Engineer: The binder, an antibody Fv, covers a helix, the loop after it and neighboring strands on a pyridoxamine 5'-phosphate oxidase-related FMN-binding protein from Bacillota.

Target: MGKLTAEMKEFIEDVKLCVAATADSNGMPNASFKGTIQVLDDENLVFADIFSAKTRKNLQENNKICIVVADHKKMVGYQFKGEAELLDQGELYDKVCSAVEGLNLNLPKPTYVVKIKVTEIYPAPAAS

Starting binder: VH: EVQLVQSGAEVKKPGESLKISCKGSGYTFLNYFIGWVRQMPGKGLEWMGIIYPGGGAPRYSPSFQGQVTISADKSITTAYLQWSSLKASDTAMYYCARLPFFTVKNLFPLWGQGTLVTVSS VL: DIVMTQTPLSSPVTLGQPASISCRSSQSLLYKGSFDVLSWLQQRPGQPPRLLIYEASKRYSGVPDRFSGSGAGTDFTLKISRVEAEDVGVYYCMQLFQAPFTFGGGTKVEIK

In silico complex, binder last:
């Protein structure tokens, strides 16, 4: 089931370490750390990625994604699997970009914000 | 736990140098900016400047440009605020805070505990 | 620089009564017609600032619902519907619309 419970939303919003896993059209995987994962609503997660061209390239070829969020010390976590949409305009994109624009530090804006429609959720305990 | 831990209180004399620190832990350091805020005794909050620890020059508020140096060492997840020659008017509480690099909430949610700097002649 | 003007400077309040704090910016904080990049902070005595409200009206996680923000563009208001003893402190508005980020001068809320 792809619906986020209140417990899951709270866990994600406690700013836990997450890993985004993607694959190209041939199935070659890529995994990278993401610190910008956020709950958008009951069925969607969002992140922005400024420096991971491989994640972006994979999602353009293959929209499947898995997000692992875990608290290593408590040995609890989740896998959120779903389909990514790459956004380069609109309110969601604008919110993500506004801090960088307001700071005027000559940092690049993200080319895309990644919105994830969650379709499958699994526990991710260390021993399972 | 996610936190910003600042170095301890300092008592200094005018003309001395000082470097205070702000260590981030429990989160991905390079996904956030670190900013510095001054609060003079009995006064309000003043934005001093900001740095992206992953690279680039810090950006200062005009009234602090040339008065302090902001820096970061990403290898130990620490930001710094530094004076080459302290003045009595630098007596204040100094806070670090982080601003998410990208967020749908546009907020500044995490502050350090503060570092009291006392400069007396 | 964007100037942030807060009124009143001090707000003595009877326990259980409402408090209202005004903040005006020297220019619009409305980002691309979508949202206002305005936050409200609370600083209790001897403590660092604490985020209460972001985007003018949204409560940060863990903030009691007696705190509410309203307004748009250049005029913003923080309300405390029923002031409690723990609400004593100084309240600041802060703009994150453009660097240098700036604060209002603060409003001291105290129990009379």
């Amino acid at each position: 089931m792809g619906k986020l419970t209140a417990e899951m939303k709270e866990f994600i919003e406690d700013v836990k370490l997450c890993v985004a896993a993607t694959a190209d059209s041939n199935g070659m995987p890529n995994a990278s750390f993401k610190g910008t994962i956020q709950v958008l609503d009951d069925e969607n997660l969002v992140f922005a990625d400024i420096f991971s061209a491989k994640t972006r390239k994979n999602l353009q070829e293959n929209n499947k994604i898995c997000i692992v969020v875990a608290d290593h010390k408590k040995m609890v976590g989740y896998q959120f699997k779903g389909e990514a949409e790459l956004l380069d305009q609109g309110e969601l994109y604008d919110k993500v970009c506004s801090a960088v624009e307001g700071l005027n530090l000559n940092l690049p804006k993200p080319t895309y914000v990644v919105k994830i429609k969650v379709t499958e959720i699994y526990p991710a305990p260390a021993a399972s | 736990e996610v936190q910003l831990v600042q170095s301890g209180a300092e008592v200094k004399k005018p003309g001395e140098s000082l470097k205070i620190s702000c260590k981030g832990s429990g989160y991905t350091f390079l996904n956030y900016f670190i900013g510095w805020v001054r609060q003079m005794p009995g006064k309000g909050l003043e934005w001093m400047g900001i740095i992206y620890p992953g690279g680039g020059a810090p950006r200062y508020s005009p009234s602090f440009q040339g008065q302090v140096t902001i820096s970061a060492d990403k290898s130990i997840t620490t930001a710094y605020l530094q004076w080459s020659s302290l003045k009595a008017s630098d007596t204040a509480m100094y806070y670090c805070a982080r601003l998410p690099f990208f967020t749908v909430k546009n907020l500044f949610p995490l502050w350090g505990q503060g570092t009291l700097v006392t400069v007396s002649s | 620089d964007i100037v942030m003007t807060q009124t009143p400077l001090s707000s003595p309040v009877t326990l259980g009564q409402p408090a209202s704090i005004s903040c005006r910016s020297s220019q619009s904080l409305l980002y691309k017609g979508s949202f206002d990049v305005l936050s409200w902070l609370q600083q209790r005595p001897g403590q660092p600032p604490r985020l209460l409200i972001y985007e003018a009206s949204k409560r940060y996680s863990g903030v009691p619902d007696r705190f509410s923000g309203s307004g748009a563009g250049t005029d913003f208001t923080l309300k405390i519907s029923r002031v409690e003893a723990e609400d004593v402190g100084v309240y600041y508005c802060m703009q994150l619309f453009q660097a240098p980020f700036t604060f209002g001068g603060g409003t001291k809320v105290e129990i009379k």

Analyst: Every structure and effect here comes from comparing computed predictions, not from measurement. Numbering is sequential along each chain. HC and LC mark the binder's heavy and light chains, and unmarked residues are the target's.

Engineer: HC Phe102, in CDR-H3, sits among Ala48, Ile50, Val96, Val100 and Pro110. Would you expect swapping HC phenylalanine 102 to tyrosine to help engage the target?

Analyst: Yes, it should help, and the swap is kept. The ring retains its neighbors and adds Pro108, with hydrogen bonds to that proline's backbone and from its own backbone to Gln38. The hydroxyl probably finds a polar partner at the edge of a greasy pocket.

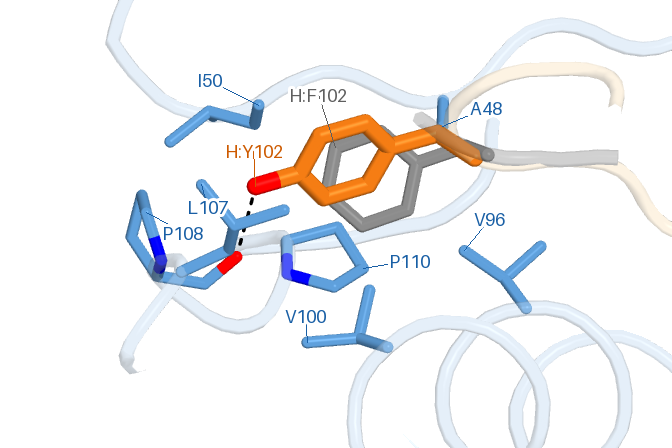
HC phenylalanine 102 to tyrosine near Ile50, Val96 and Pro108, with the old side chain gray, the new one orange and target residues blue. The close-ups each come from a single predicted structure, whose polar contacts are dashed; the text counts only contacts that most of the models share.

Engineer: HC Phe33 rests on Leu103, Leu105 and Leu107, while HC Tyr102 fills that pocket. Judge HC phenylalanine 33 to lysine with HC tyrosine 102 to lysine: does binding drop?

Analyst: Yes, predicted binding falls far below the best design so far, and the candidate cannot be placed reliably. Burying charges against hydrophobic surfaces is the likely cost, though neither swap can be blamed alone.

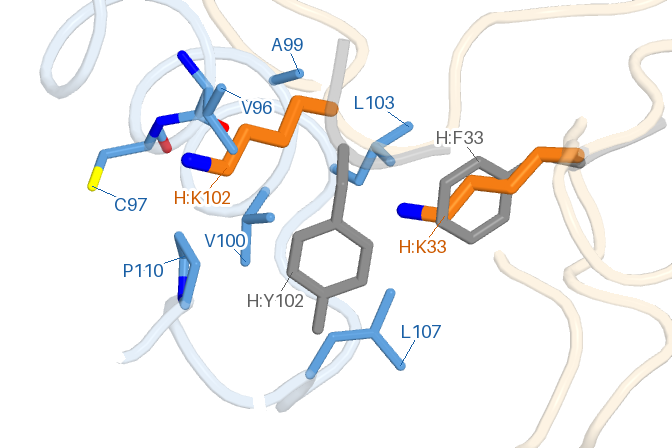
HC phenylalanine 33 and tyrosine 102 to lysine, laid onto the earlier pose near Val96, Val100 and Leu103.

Engineer: HC Pro58 has no lasting contact, and HC Phe101 grazes Thr36 and Leu107. Is HC proline 58 to threonine with HC phenylalanine 101 to isoleucine harmful or helpful?

Analyst: Helpful, by prediction, so both carry forward. HC Thr58 only brushes Leu105, and HC Ile101 brushes Val100. The benefit may be indirect: among other shifts, HC Tyr52 settles against Leu107 and LC Lys32 against Asp94.

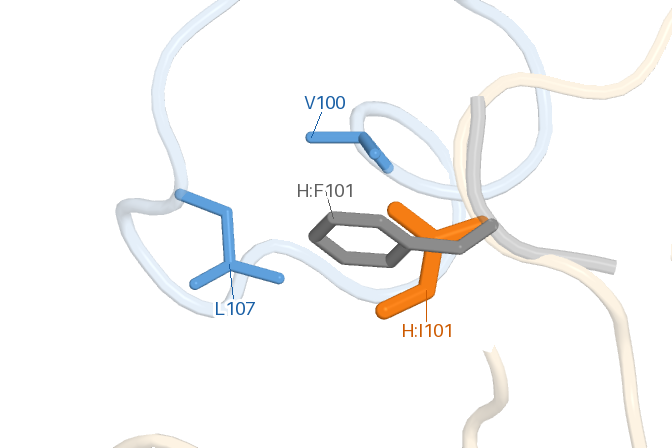
HC phenylalanine 101 to isoleucine, with Val100 and Leu107.

Engineer: HC Thr28 skims Lys16, and LC Phe101 leans on Leu103. Should HC threonine 28 to aspartate with LC phenylalanine 101 to methionine help engagement?

Analyst: No, modelled engagement seems unaffected, and neither is kept. HC Asp28 still only skims Lys16, while LC Met101 takes over against Leu103, which suggests that another hydrophobic side chain can serve there.

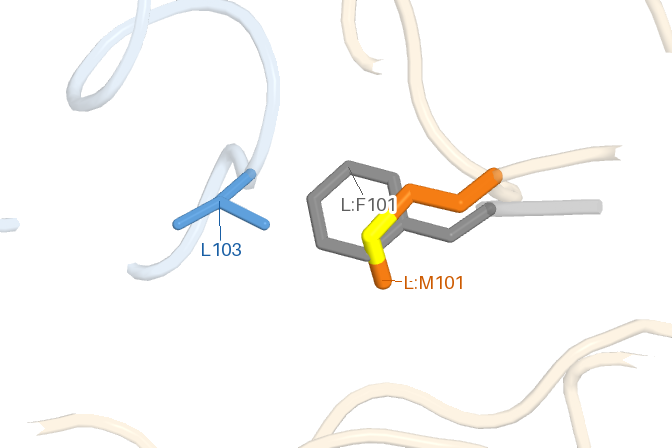
LC phenylalanine 101 to methionine, beside Leu103.

Engineer: HC Tyr102 lines its pocket, now touching Thr36 too, and bonds to Gln38 and Pro108. Judge HC tyrosine 102 to leucine: does binding drop?

Analyst: Yes, it is predicted to drop sharply. Leucine holds on to only Ala48 and Ile50, and the hydrogen bonds from HC Asn31 to Gly35 and HC Val104 to Gln38 also disappear. A shorter, branched side chain apparently cannot fill the pocket and seat the loop.

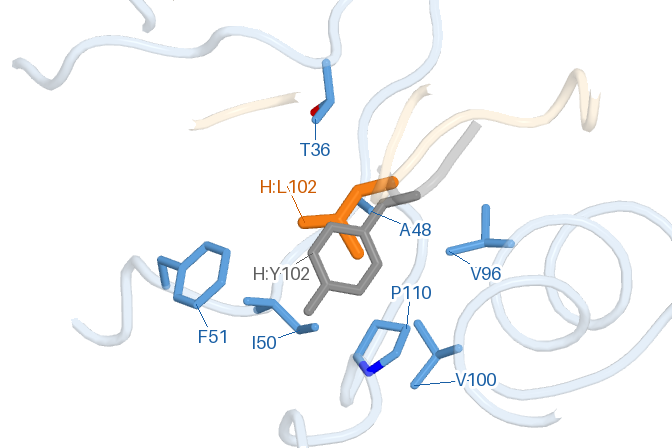
HC tyrosine 102 to leucine, with Ala48, Ile50, Val96 and Pro110.

Engineer: The best design so far still has HC Tyr102 in the pocket, and its LC Gln98 just reaches Gly102. Is HC tyrosine 102 to leucine harmful or helpful alongside LC glutamine 98 to threonine?

Analyst: Harmful in the prediction, though less so than leucine alone. LC Thr98 hydrogen-bonds to Asn104, and the leucine retains Val96 and the backbone bond to Gln38. Threonine seems to compensate in part, but both swaps are set aside.

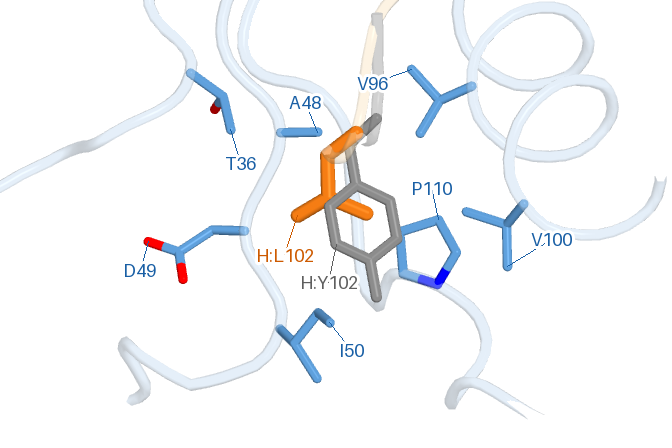
HC tyrosine 102 to leucine, amid Thr36, Ala48, Ile50 and Val96.

Engineer: HC Tyr52 lies against Leu107. Would you expect HC tyrosine 52 to asparagine to help, together with HC tyrosine 102 to methionine in the pocket?

Analyst: No, it should hinder engagement greatly. Methionine reaches most of the pocket but lacks the bond to Pro108, and HC Asn52 hardly meets Leu105 or Leu107. Losing either ring's broad, rigid surface could be responsible.

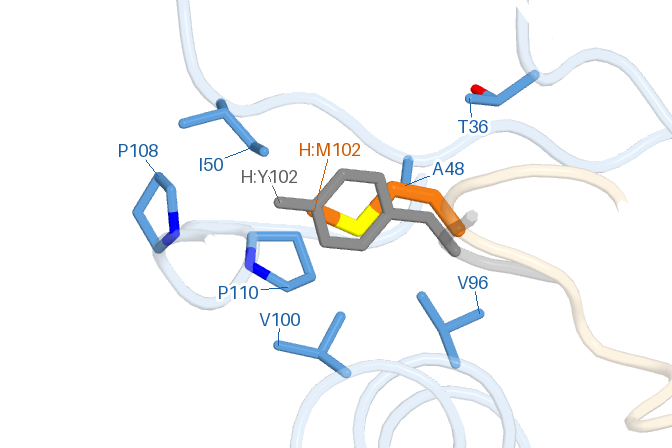
HC tyrosine 102 to methionine, with Ile50, Val100 and Pro108.

Engineer: HC Gly26 lightly touches Asp14 and Lys16, and HC Asn106 hydrogen-bonds to Ser98. Judge HC glycine 26 to arginine with HC asparagine 106 to leucine: does binding drop?

Analyst: No, computed binding holds steady, and the best design so far stands. The arginine finds no stable partner. HC Leu106 gives up the Ser98 bond for contact with Ala99, possibly an even trade.

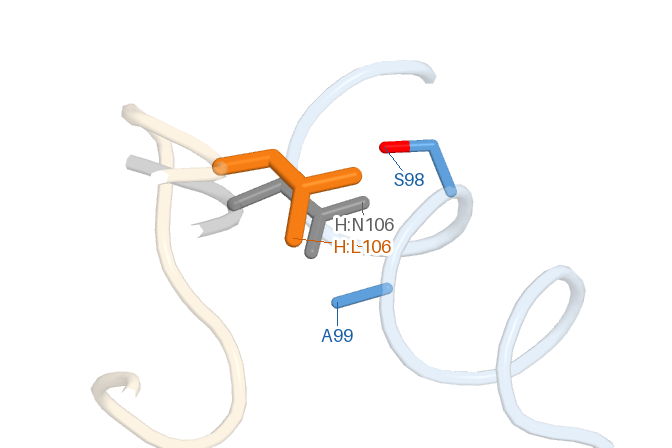
HC asparagine 106 to leucine, beside Ser98 and Ala99.

Engineer: HC Ile50 touches Leu103, and HC Tyr102 reaches through the pocket to Pro108. Is HC isoleucine 50 to valine with HC tyrosine 102 to phenylalanine harmful or helpful?

Analyst: Neither; the prediction is roughly neutral, so nothing is adopted. Valine still meets Leu103, and phenylalanine keeps most of the pocket without the Pro108 bond. The ring probably matters more than the hydroxyl, though the contacts do not explain why tyrosine's earlier advantage fails to show here.

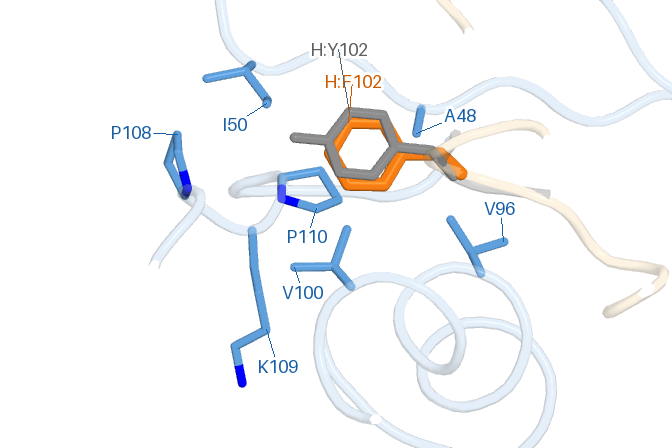
HC tyrosine 102 to phenylalanine, with Val96, Val100 and Pro108.

Engineer: HC Thr103 hydrogen-bonds to Gln38, on a target strand. Would you expect HC threonine 103 to glycine to help?

Analyst: Yes, it should help, and this becomes the best design so far. Glycine makes only faint contact with Gln38, Lys95 and Val96, but HC Val104 now presses against Gln38. Removing the side chain may let the loop fit the strand more closely, outweighing the lost bond.

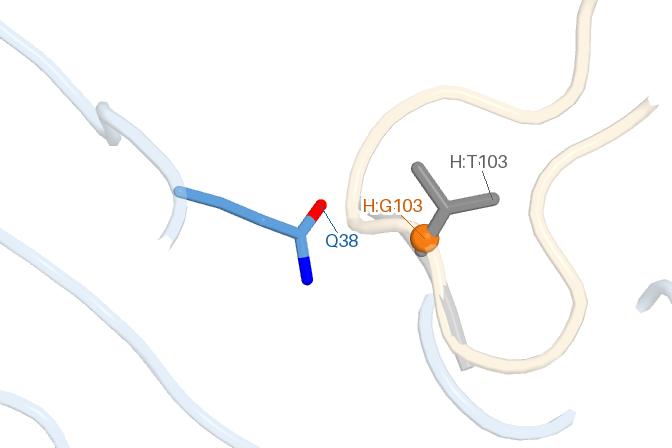
HC threonine 103 to glycine, beside Gln38.

Engineer: HC Arg59 bonds to the Leu103 backbone, and HC Gly103 sits lightly by Gln38. With HC arginine 59 to lysine and HC glycine 103 to glutamate, does binding drop?

Analyst: Yes, it is expected to drop. Yet lysine keeps the bond and lies along Leu103 and Leu105, while glutamate touches Gln38 and forms a salt bridge with Lys16. HC Tyr102 loses Val96 and HC Val104 loses Val46, so the glutamate may displace its neighbors, but the swaps are not separated.

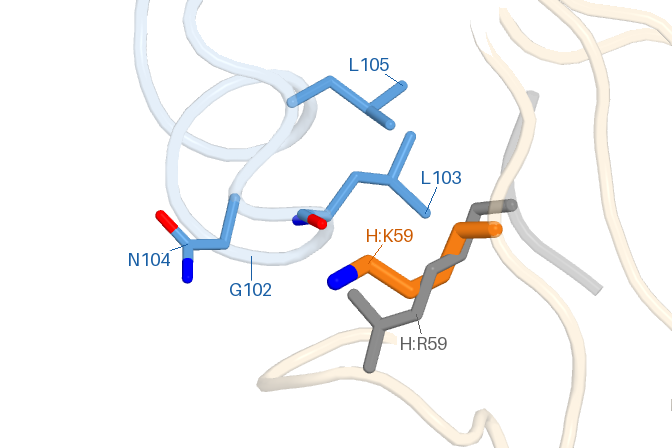
HC arginine 59 to lysine, with Leu103, Asn104 and Leu105.

Engineer: HC Val104 nestles against Gln38, Val46 and Leu92, and HC Asn106 bonds to Ser98. Is HC valine 104 to threonine with HC asparagine 106 to glutamate harmful or helpful?

Analyst: Very harmful, as modelled. Threonine adds a side-chain bond to Gln38 but loses Val46, and glutamate has no settled contact. A hydroxyl in a hydrophobic spot, or an unpaired negative charge near an acidic helix, could each contribute.

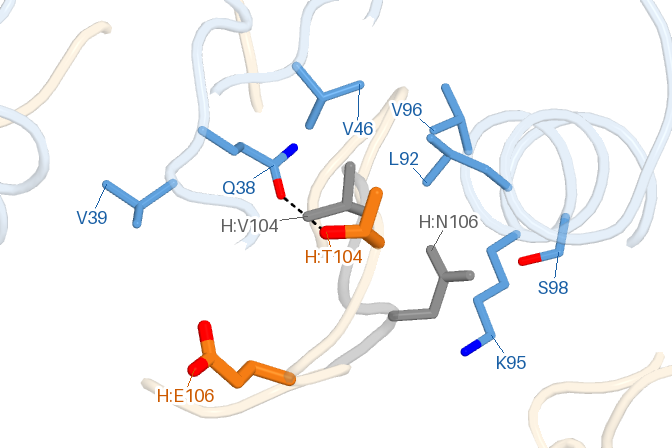
HC valine 104 to threonine and HC asparagine 106 to glutamate, with Gln38, Val46, Leu92 and Ser98.

Engineer: LC Phe35, in CDR-L1, covers Asp94 and Lys95 on the helix. Should LC phenylalanine 35 to glutamine help, combined with HC tyrosine 102 to aspartate in the pocket?

Analyst: No, it should hinder engagement severely. No dependable pose emerges, so there are no new contacts to read. A buried carboxylate is a plausible cause, and removing the ring from the helix may add to it.

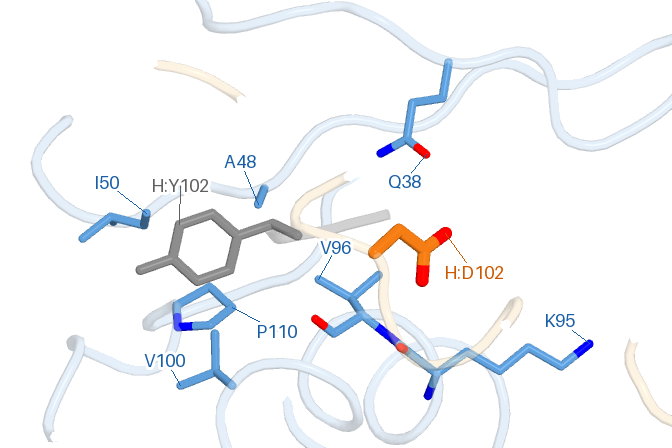
HC tyrosine 102 to aspartate, laid onto the earlier pose near Ala48, Ile50 and Val96.

Engineer: HC Pro109 makes no regular target contact, and LC Phe35 still covers Asp94 and Lys95. Judge HC proline 109 to aspartate with LC phenylalanine 35 to tryptophan: does binding drop?

Analyst: No, predicted binding climbs, and both are kept. LC Trp35 spans Glu91, Asp94, Lys95 and Ser98, and LC Lys32 gains a salt bridge with Asp94. The larger ring may cover the helix better, although HC Asp109, still off the target, could act through loop shape.

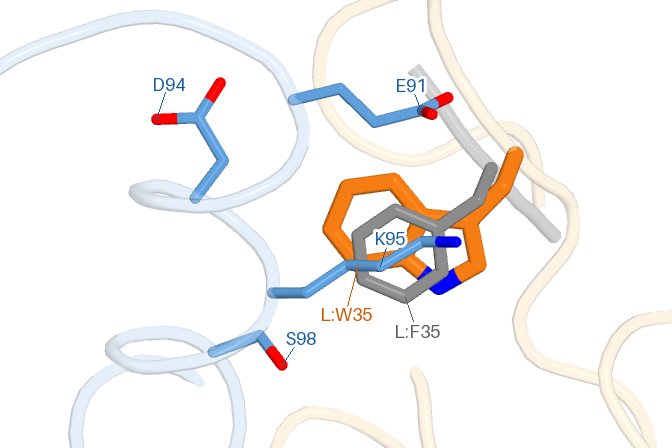
LC phenylalanine 35 to tryptophan, with Glu91, Asp94, Lys95 and Ser98.

Engineer: Which candidate is best overall?

Analyst: That last one, predicted to bind far better than the start, with a confidently modelled interface. It carries HC Thr58, HC Ile101, HC Tyr102, HC Gly103, HC Asp109 and LC Trp35.

Final binder: VH: EVQLVQSGAEVKKPGESLKISCKGSGYTFLNYFIGWVRQMPGKGLEWMGIIYPGGGATRYSPSFQGQVTISADKSITTAYLQWSSLKASDTAMYYCARLPIYGVKNLFDLWGQGTLVTVSS VL: DIVMTQTPLSSPVTLGQPASISCRSSQSLLYKGSWDVLSWLQQRPGQPPRLLIYEASKRYSGVPDRFSGSGAGTDFTLKISRVEAEDVGVYYCMQLFQAPFTFGGGTKVEIK

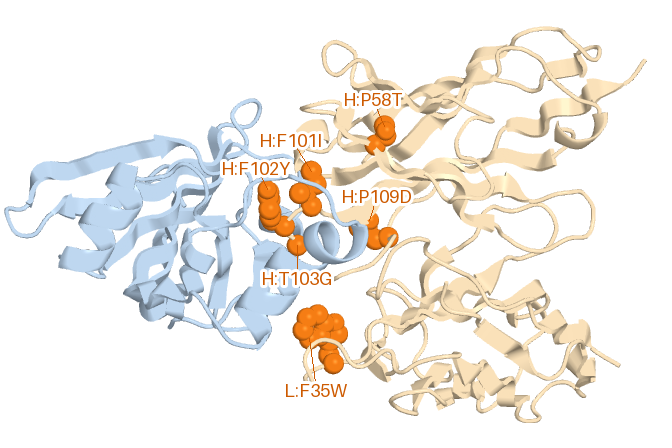
The final complex, with the target pale blue, the binder pale orange and side chains that differ from the start as orange spheres.

Engineer: What does this target want from a binder?

Analyst: The predictions favor an aromatic ring at HC 102, preferably tyrosine, in the pocket by Ile50, Val96 and Pro110. Beside it they favor glycine at HC 103 and hydrophobic valine at HC 104, with the loop's backbone bonding to Gln38.

The best candidates also cover the Leu103 to Leu107 loop with rings at HC 33 and HC 52 and nonpolar side chains at HC 50 and LC 101. Along the helix they place a broad aromatic at LC 35 and complementary charges, with LC Lys32 facing Asp94 and Glu101, and LC Glu55 facing Lys95.

They disfavor leucine at HC 102 and, on the evidence of paired swaps, methionine or a charge there, or polar replacements at the hydrophobic contacts. Extra hydrogen bonds or salt bridges do not appear to make up for lost packing around that pocket.